# Nanobody mutations against a CGNR zinc finger domain-containing protein

Target, a CGNR zinc finger domain-containing protein from Actinomycetes: MSDIELGKSWTLADPQLAVALLSTLRLRDGELVDELADRDSVTRWLDEVLADRRRGAVARRDLVALRELLRNLLTEVVDGVALSPAVIATVNEVAARAPVTLVARVMRDGEVEVQATSKSTASDSVLAQLARSALSLLAAPDRDQLGLCRAPGCILFFLKHHPKQQWCSPGCGNRARVARHHSRHSRS

Starting nanobody (VHH): QVQLVESGGGLVQAGGSLRLSCAASGRTVSGAPMGWFRQAPGKEREFVAVVGYFGGYKDYAHSVKGRFTISRDNAKNTVYLQMNSLKPEDTAVYYCAVEVYNRGYLKYIYWGQGTQVTVSS

The two are predicted to dock like this:
Amino acid sequence: MSDIELGKSWTLADPQLAVALLSTLRLRDGELVDELADRDSVTRWLDEVLADRRRGAVARRDLVALRELLRNLLTEVVDGVALSPAVIATVNEVAARAPVTLVARVMRDGEVEVQATSKSTASDSVLAQLARSALSLLAAPDRDQLGLCRAPGCILFFLKHHPKQQWCSPGCGNRARVARHHSRHSRS
Amino acid sequence: QVQLVESGGGLVQAGGSLRLSCAASGRTVSGAPMGWFRQAPGKEREFVAVVGYFGGYKDYAHSVKGRFTISRDNAKNTVYLQMNSLKPEDTAVYYCAVEVYNRGYLKYIYWGQGTQVTVSS
């Protein structure tokens, strides 16, 4: 049977991309710090995360709007609450802006390669890839990998290295334990 | 916080048209759907229309389908409601609304102060 046709070309979404986008906004000393503060920052982030997909500019406004839309959606997912139909419809709209088709080619050695292609603008392709990344986290099994760090001073999403991970880092775990101990002794 | 300011209301004859605007000021509510609701005297506030941030998703109350069109201009943080073929039963205070997760953990609806639309027979 043809192992090549289905196993190699079916992954159209990388859940790491949505998490990377969400990590561009952090808390520091109670203040929001935004890694996407200006056009140069956006360009650097895109080059780091989507190297071969960086054709053309993505407006900072649109990238930030998508980040906040996805943050709201994925917070609902982690909390296990009803998902907003308007938010889902909007994420689906963005994902649909750069449809991907599969094209098979027979190579010189007789092997078959299947390649995903798109005729969309680079901006629409970037936004669509990020939207698809978030969509991949809505259902099992990838949904079960998604965590939201609730340590004091943290708002980061993360992909769990093991099922019981509660914090995005050991540092956040330590801060949470220290805060709980202080609250008990302070009689708050 | 978000402040929403509606404008464009007024008195119009049945069959006429009006265009409502809602400008967001203060902190931007990026990514959130925005919509219109209305409240007639003695009635509960009812849904009119909603548009997603990127403009493709739109939905309307059955009573206004085909007559009202919602749109938004994100460069201006403004949502519009074009109201055509107005009827006396469209008379109401029209409210702009946005629904967001504030800082990622509280769902909140911000409301404008409303703009009066009166349709005379």
């Amino acid at each position: 049977m043809s192992d090549i046709e289905l196993g190699k070309s079916w992954t159209l979404a990388d859940p790491q991309l949505a998490v990377a986008l969400l990590s561009t906004l952090r808390l520091r000393d109670g203040e929001l710090v935004d890694e996407l503060a200006d056009r140069d920052s956006v360009t650097r982030w895109l080059d780091e995360v989507l190297a071969d997909r960086r054709r053309g500019a993505v407006a900072r406004r649109d990238l930030v709007a998508l980040r906040e839309l996805l943050r709201n959606l994925l917070t609902e997912v982690v909390d296990g609450v009803a998902l907003s139909p308007a938010v889902i419809a909007t994420v689906n709209e963005v994902a649909a802006r750069a449809p991907v088709t599969l094209v098979a080619r027979v190579m010189r050695d007789g092997e078959v390669e299947v390649q995903a292609t798109s005729k969309s603008t680079a901006s629409d392709s970037v936004l669509a890839q990020l939207a698809r990344s978030a969509l991949s986290l809505l259902a099992a099994p990838d949904r079960d990998q998604l965590g939201l760090c609730r340590a004091p001073g943290c708002i980061l999403f993360f992909l769990k290295h093991h099922p019981k991970q509660q914090w995005c880092s050991p540092g956040c775990g330590n801060r949470a334990r220290v805060a709980r101990h202080h609250s008990r002794h302070s009689r708050s | 916080q978000v402040q929403l300011v509606e404008s464009g209301g007024g008195l119009v004859q049945a069959g006429g048209s009006l265009r409502l605007s809602c400008a967001a000021s203060g902190r931007t509510v990026s990514g959130a759907p925005m919509g219109w609701f209305r409240q007639a005297p003695g009635k509960e506030r009812e849904f009119v229309a909603v548009v997603g941030y990127f403009g493709g998703y739109k939905d309307y109350a059955h009573s206004v389908k085909g007559r009202f069109t919602i749109s938004r201009d994100n460069a201006k943080n403004t949502v519009y409601l074009q109201m055509n073929s107005l009827k006396p039963e469209d008379t109401a205070v029209y409210y702009c609304a946005v629904e967001v997760y504030n800082r990622g953990y509280l769902k909140y609806i911000y409301w404008g102060q409303g703009t009066q639309v009166t349709v005379s027979s």

The site is mostly a helical surface running from target Arg61 to Arg97, with strand and loop residues alongside. The nanobody's CDR2 lies on the helices, while CDR1 and CDR3 also reach target Leu32. Numbering is sequential along each chain and follows no antibody scheme.

All structures and binding effects here are computed, not measured. Each candidate is built on and compared with the template, the best design so far.

## CDR2 at Glu93, and CDR1

The G56D candidate's affinity is estimated to be lower than the template's. Binder Gly56, in CDR2, makes a backbone hydrogen bond to target Glu93, and with aspartate there the nanobody has no reliable pose. Like charges may repel, or the position may simply not accept a side chain.

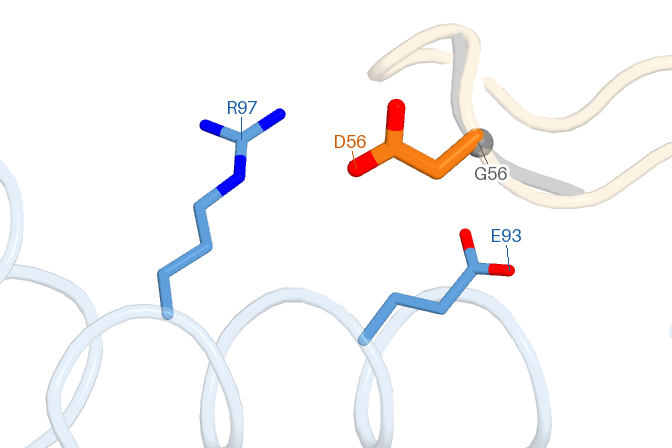
G56D beside target Glu93 and Arg97, with the old residue gray, the new one orange and the target's residues blue. Only one of the repeated predictions is pictured each time, with dashes for its possible hydrogen bonds; only those that persist from model to model count as bonds in the text.

Predicted binding after G56N is weaker. Asparagine is about the size of aspartate but uncharged, yet the pose again becomes uncertain. Charge alone is therefore an unlikely explanation, and the bond to Glu93 may depend on glycine's small size or backbone freedom.

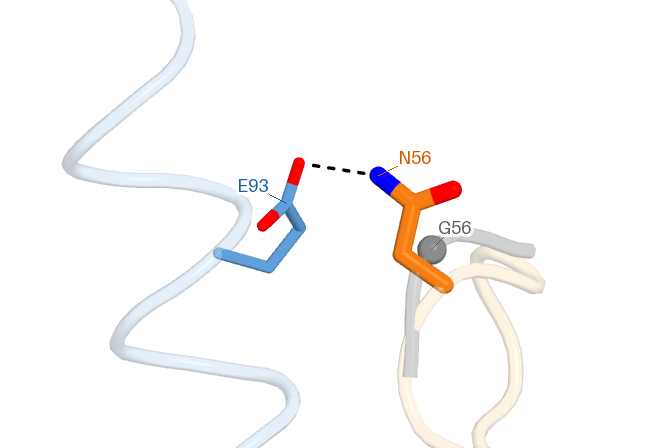
G56N beside target Glu93.

G31D is computed to destabilize binding. Gly31, in CDR1, only grazes target Ala65 and Leu69, and the mutant cannot be placed with confidence. A carboxylate is plausibly a poor fit against these nonpolar side chains.

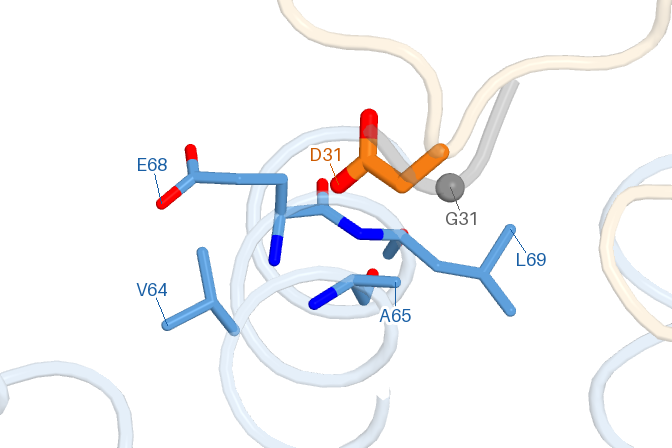
G31D laid onto the template's pose, with target Val64, Ala65, Glu68 and Leu69.

## The three loops on the helical face

Against the template, Y101H is predicted to leave binding about unchanged. Tyr101, in CDR3, rests on target Asn72, Thr75 and Glu76, whereas the smaller histidine keeps only Asn72. The other contacts apparently add little at this stage, and the template keeps its tyrosine.

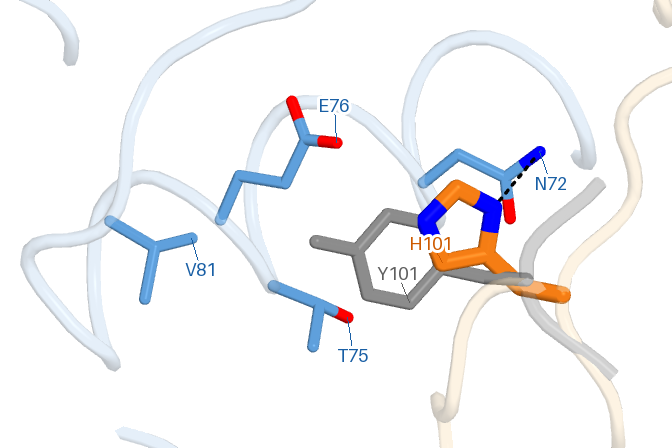
Y101H with target Asn72, Thr75, Glu76 and Val81.

With G31V/P33V/G55K, the nanobody is expected to bind less readily. In the template, Gly31 skims target Ala65 and Leu69, Pro33 sits against Ala86, and Gly55 brushes Glu93. No dependable pose emerges for the mutant. Replacing glycines and a proline could reshape CDR1 and CDR2, but no single mutation can be blamed.

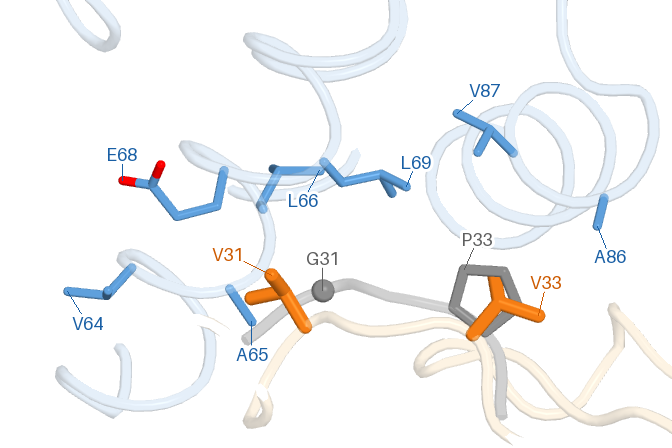
G31V/P33V laid onto the template's pose, with target residues including Ala65, Leu69 and Ala86.

G56K/E99D/I109T looks like a step backward in the prediction. In CDR3, Glu99 hardly reaches target Ser84 and Ile109 has no steady partner. Lysine at 56 could in principle pair with target Glu93, but the complex is left unresolved. This fits a need for glycine there, although the CDR3 mutations may contribute.

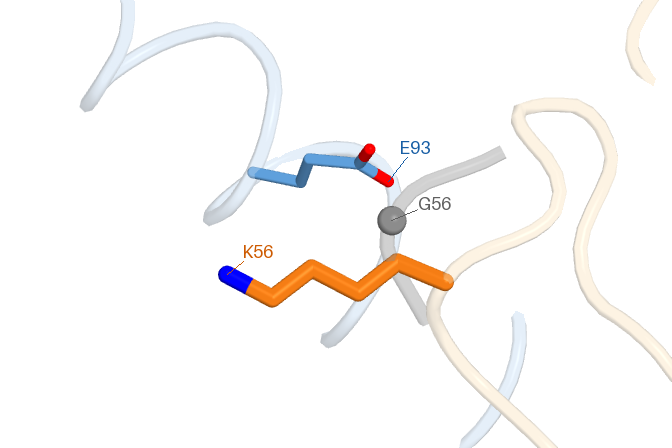
G56K beside target Glu93.

Affinity with Y57V is estimated to fall below the template's. The ring of Tyr57, in CDR2, covers target Ala86 and Ala89, and valine yields no trustworthy pose. Alanines leave a shallow patch on a helix, which a broad ring probably covers better than a short, branched side chain.

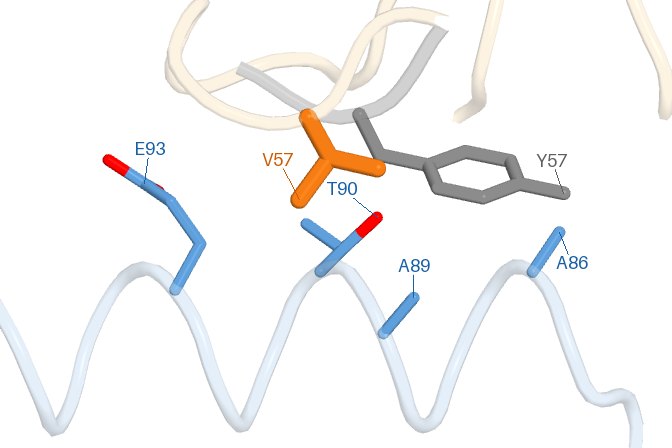
Y57V with target Ala86, Ala89, Thr90 and Glu93.

Modelled binding after Y105W is about the same. Tyr105, in CDR3, makes only glancing contact with target Arg150. The tryptophan mutant's placement is uncertain, so there is no evidence that the larger ring finds anything new, and it is not kept.

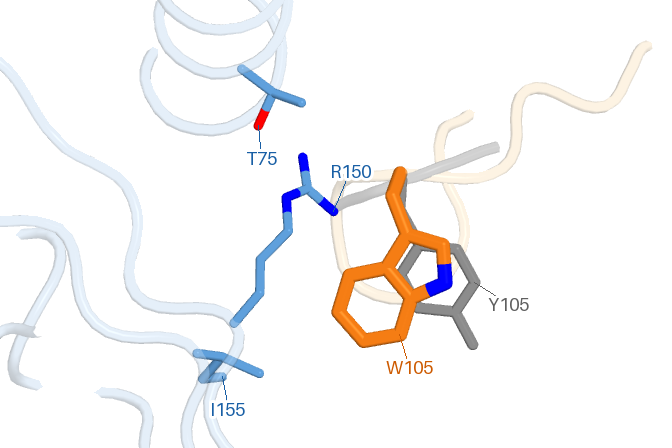
Y105W with target Thr75, Arg150 and Ile155.

F54Y is predicted to be destabilizing for the complex. Phe54, in CDR2, fills a pocket lined by target Asp62, Leu66, Leu69, Thr90, Val94 and Arg97, and its backbone hydrogen-bonds to Arg97. With tyrosine, no clear pose remains. The added hydroxyl may point into the largely nonpolar lining without finding a partner.

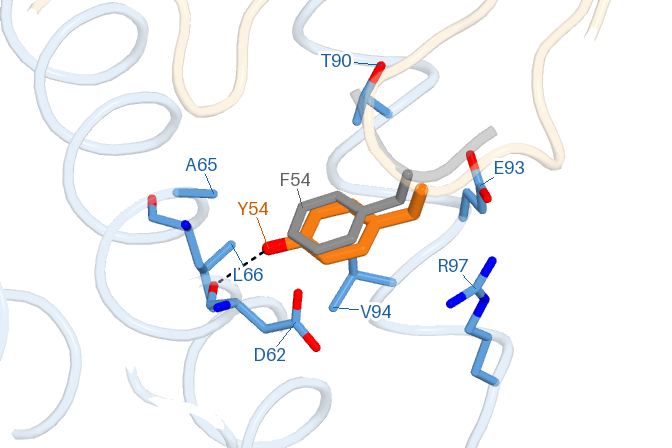
F54Y with target residues including Asp62, Leu66, Thr90, Val94 and Arg97.

## CDR3 position 104 and the CDR2 contacts

Against the template, G104H is predicted to make a better binder. Neither glycine nor histidine at this CDR3 position holds a steady target contact, but neighboring Tyr105 now settles against target Thr75 and Leu148. The effect may be indirect, through the shape of the loop. G104H enters the template.

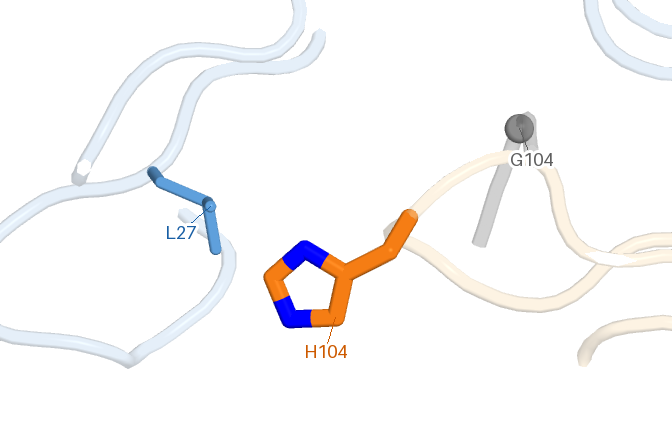
G104H near target Leu27, with the old binder laid onto the new pose.

Carrying R27Y/F54V/G56I, the nanobody is expected to bind far less readily. In this template, CDR1's Arg27 lies against target Leu25 and Leu32 and forms a salt bridge with Glu68, though it sits near the like-charged Arg67. The mutations remove that positive charge, shrink the pocket residue and add bulk at Gly56 beside target Glu93. The pose becomes unreliable, and the loss cannot be divided among them.

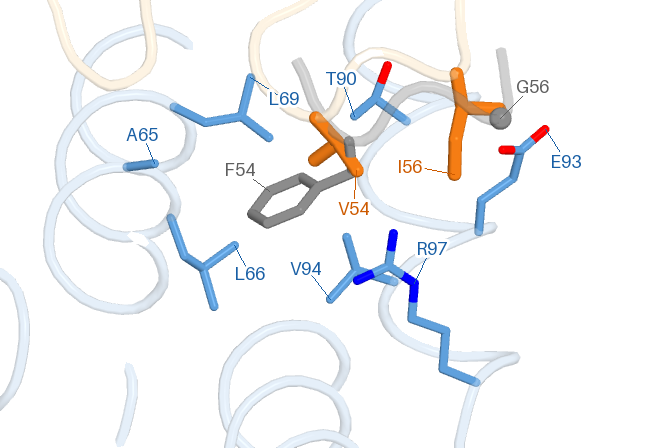
F54V/G56I with target residues including Leu66, Leu69, Glu93, Val94 and Arg97.

H104L looks like a setback in the model. His104 has no lasting target contact to lose, yet leucine leaves the pose in doubt. The contacts do not explain this, but evidently not every side chain can stand in for histidine.

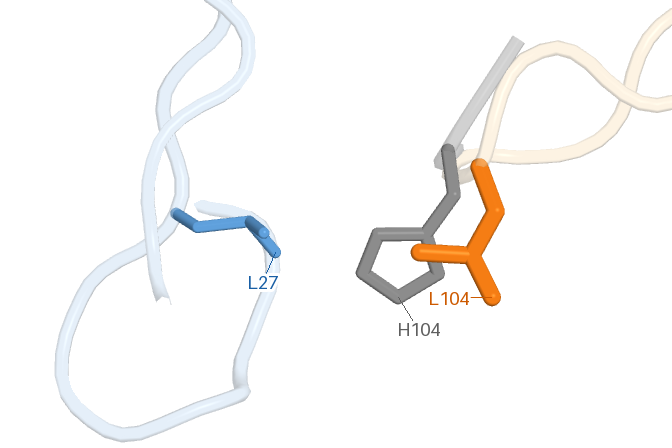
H104L near target Leu27.

The Y57T candidate's estimated affinity is far below the template's. Tyr57 now makes a backbone hydrogen bond to target Glu93 as well as covering Ala86 and Ala89. Threonine, like valine, gives no credible pose, which suggests that a hydroxyl cannot substitute for the ring.

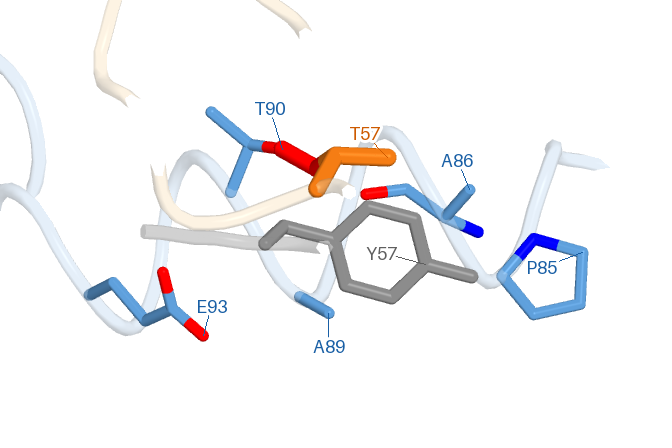
Y57T with target Pro85, Ala86, Ala89, Thr90 and Glu93.

Predicted binding after F54W is stronger. Tryptophan keeps phenylalanine's packing against target Leu66, Thr90, Val94 and Arg97, adds Ala65 and Leu69 relative to the template, and hydrogen-bonds to Asp62. The backbone bond to Arg97 is no longer seen, while binder Asn102 gains one to target Arg71. The indole probably fills the pocket more fully and offers a donor in a better place than tyrosine's hydroxyl. Trp54 is carried forward.

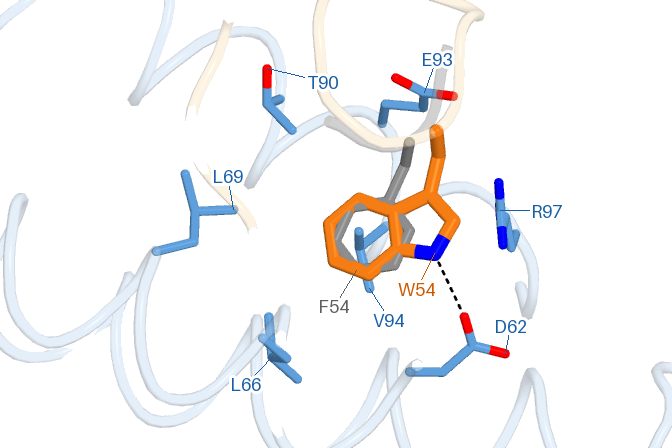
F54W with target residues including Asp62, Leu66, Leu69, Val94 and Arg97.

Y57M is computed to be strongly destabilizing for binding. Methionine is long and hydrophobic, but no convincing pose replaces that of Tyr57 on target Ala86, Ala89 and Glu93. Together with valine and threonine, this points to a need for a flat aromatic surface.

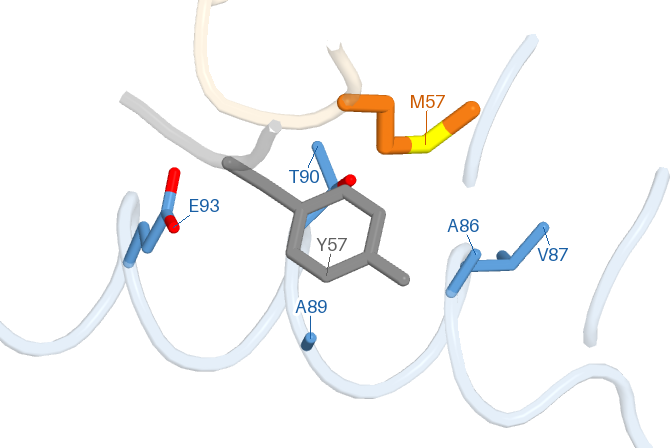
Y57M with target Ala86, Val87, Ala89, Thr90 and Glu93.

## CDR3 and CDR1 at the edges of the site

Against the template, R103Y is predicted to make a far better binder. Arg103, in CDR3, touches target Leu32 and hydrogen-bonds to the backbone of target Gly30. Tyrosine instead nestles among Leu25, Leu32, Glu68 and Arg71 and hydrogen-bonds to Glu68. The ring likely suits the leucines, and it avoids placing a positive charge near Arg71.

Around target Glu76, binder Lys107 gains a salt bridge, Glu99 is no longer in close like-charge contact, and Tyr101 loses a hydrogen bond. The bond from Trp54 to target Asp62 also drops out. Tyr103 joins the template.

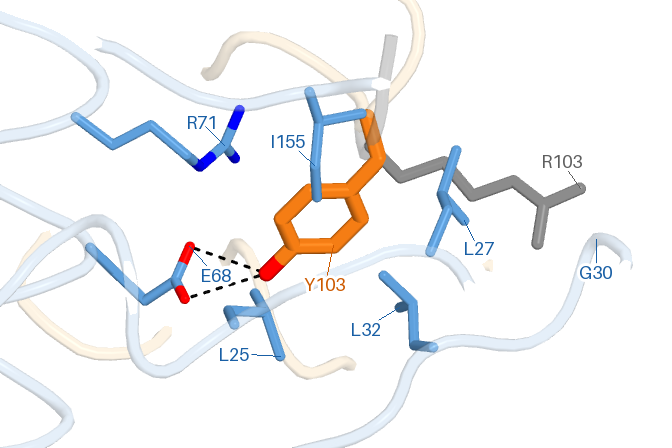
R103Y with target residues including Leu25, Gly30, Leu32, Glu68 and Arg71.

With S30E/H104D/Y105R, the nanobody is expected to bind more readily. In CDR1, Ser30 only skims the helix from target Arg61 to Leu69, whereas glutamate forms a salt bridge with Arg61. Binder Tyr53 and the backbone of framework Asn74 also gain hydrogen bonds to Arg61, and Trp54 recovers its bond to Asp62.

In CDR3, His104 grazes target Arg150, and aspartate has no steady contact. Tyr105 lies against target Arg71, Thr75, Leu148, Ile155 and Phe157, bonding to the Ile155 backbone. Arginine instead leans on Leu148 and Arg150 and donates hydrogen bonds to the backbones of Cys149 and Cys154, despite the like charge of Arg150. All three mutations are kept, and none can be credited alone.

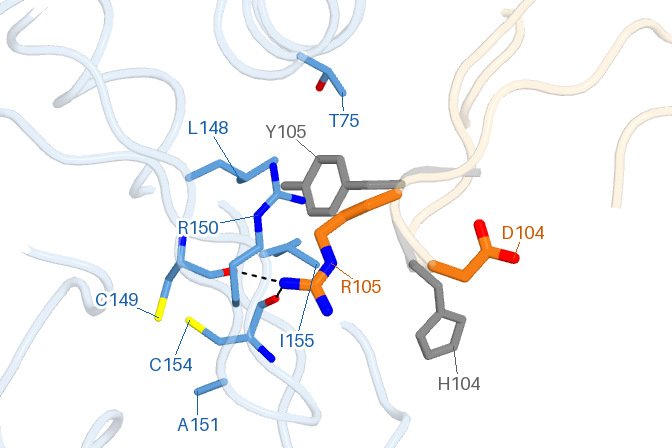
H104D/Y105R with target residues including Leu148, Cys149, Arg150 and Cys154.

## The resulting interface

The best design carries S30E/F54W/R103Y/G104D/Y105R. It is predicted to bind far better than the starting nanobody, and its interface is modelled with confidence.

Final nanobody: QVQLVESGGGLVQAGGSLRLSCAASGRTVEGAPMGWFRQAPGKEREFVAVVGYWGGYKDYAHSVKGRFTISRDNAKNTVYLQMNSLKPEDTAVYYCAVEVYNYDRLKYIYWGQGTQVTVSS

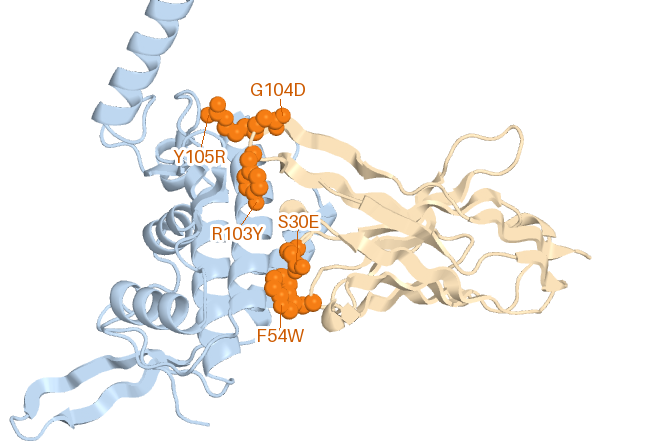
The whole final complex, with the target pale blue, the binder pale orange and the side chains that differ from the start as orange spheres.

## What this target wants from a binder

The predictions favor aromatic side chains at three binder positions. Tryptophan at 54 fills the pocket around target Leu66, Leu69 and Val94 and bonds to Asp62. Tyrosine at 57 covers Ala86 and Ala89. Tyrosine at 103 meets Leu25 and Leu32 and bonds to Glu68. Glycine is preferred at 56, where the backbone bonds to Glu93.

Polar contacts surround these anchors: binder Glu30 pairs with target Arg61, Lys107 pairs with Glu76, and Arg105 reaches the backbone of the cysteine loop. Glu30, Asp104 and Arg105 are supported only as a set. Position 101 tolerates histidine, and position 104 seems to act indirectly.

The predictions argue against a side chain at 56, aspartate at 31, tyrosine at 54, leucine at 104, and valine, threonine or methionine at 57.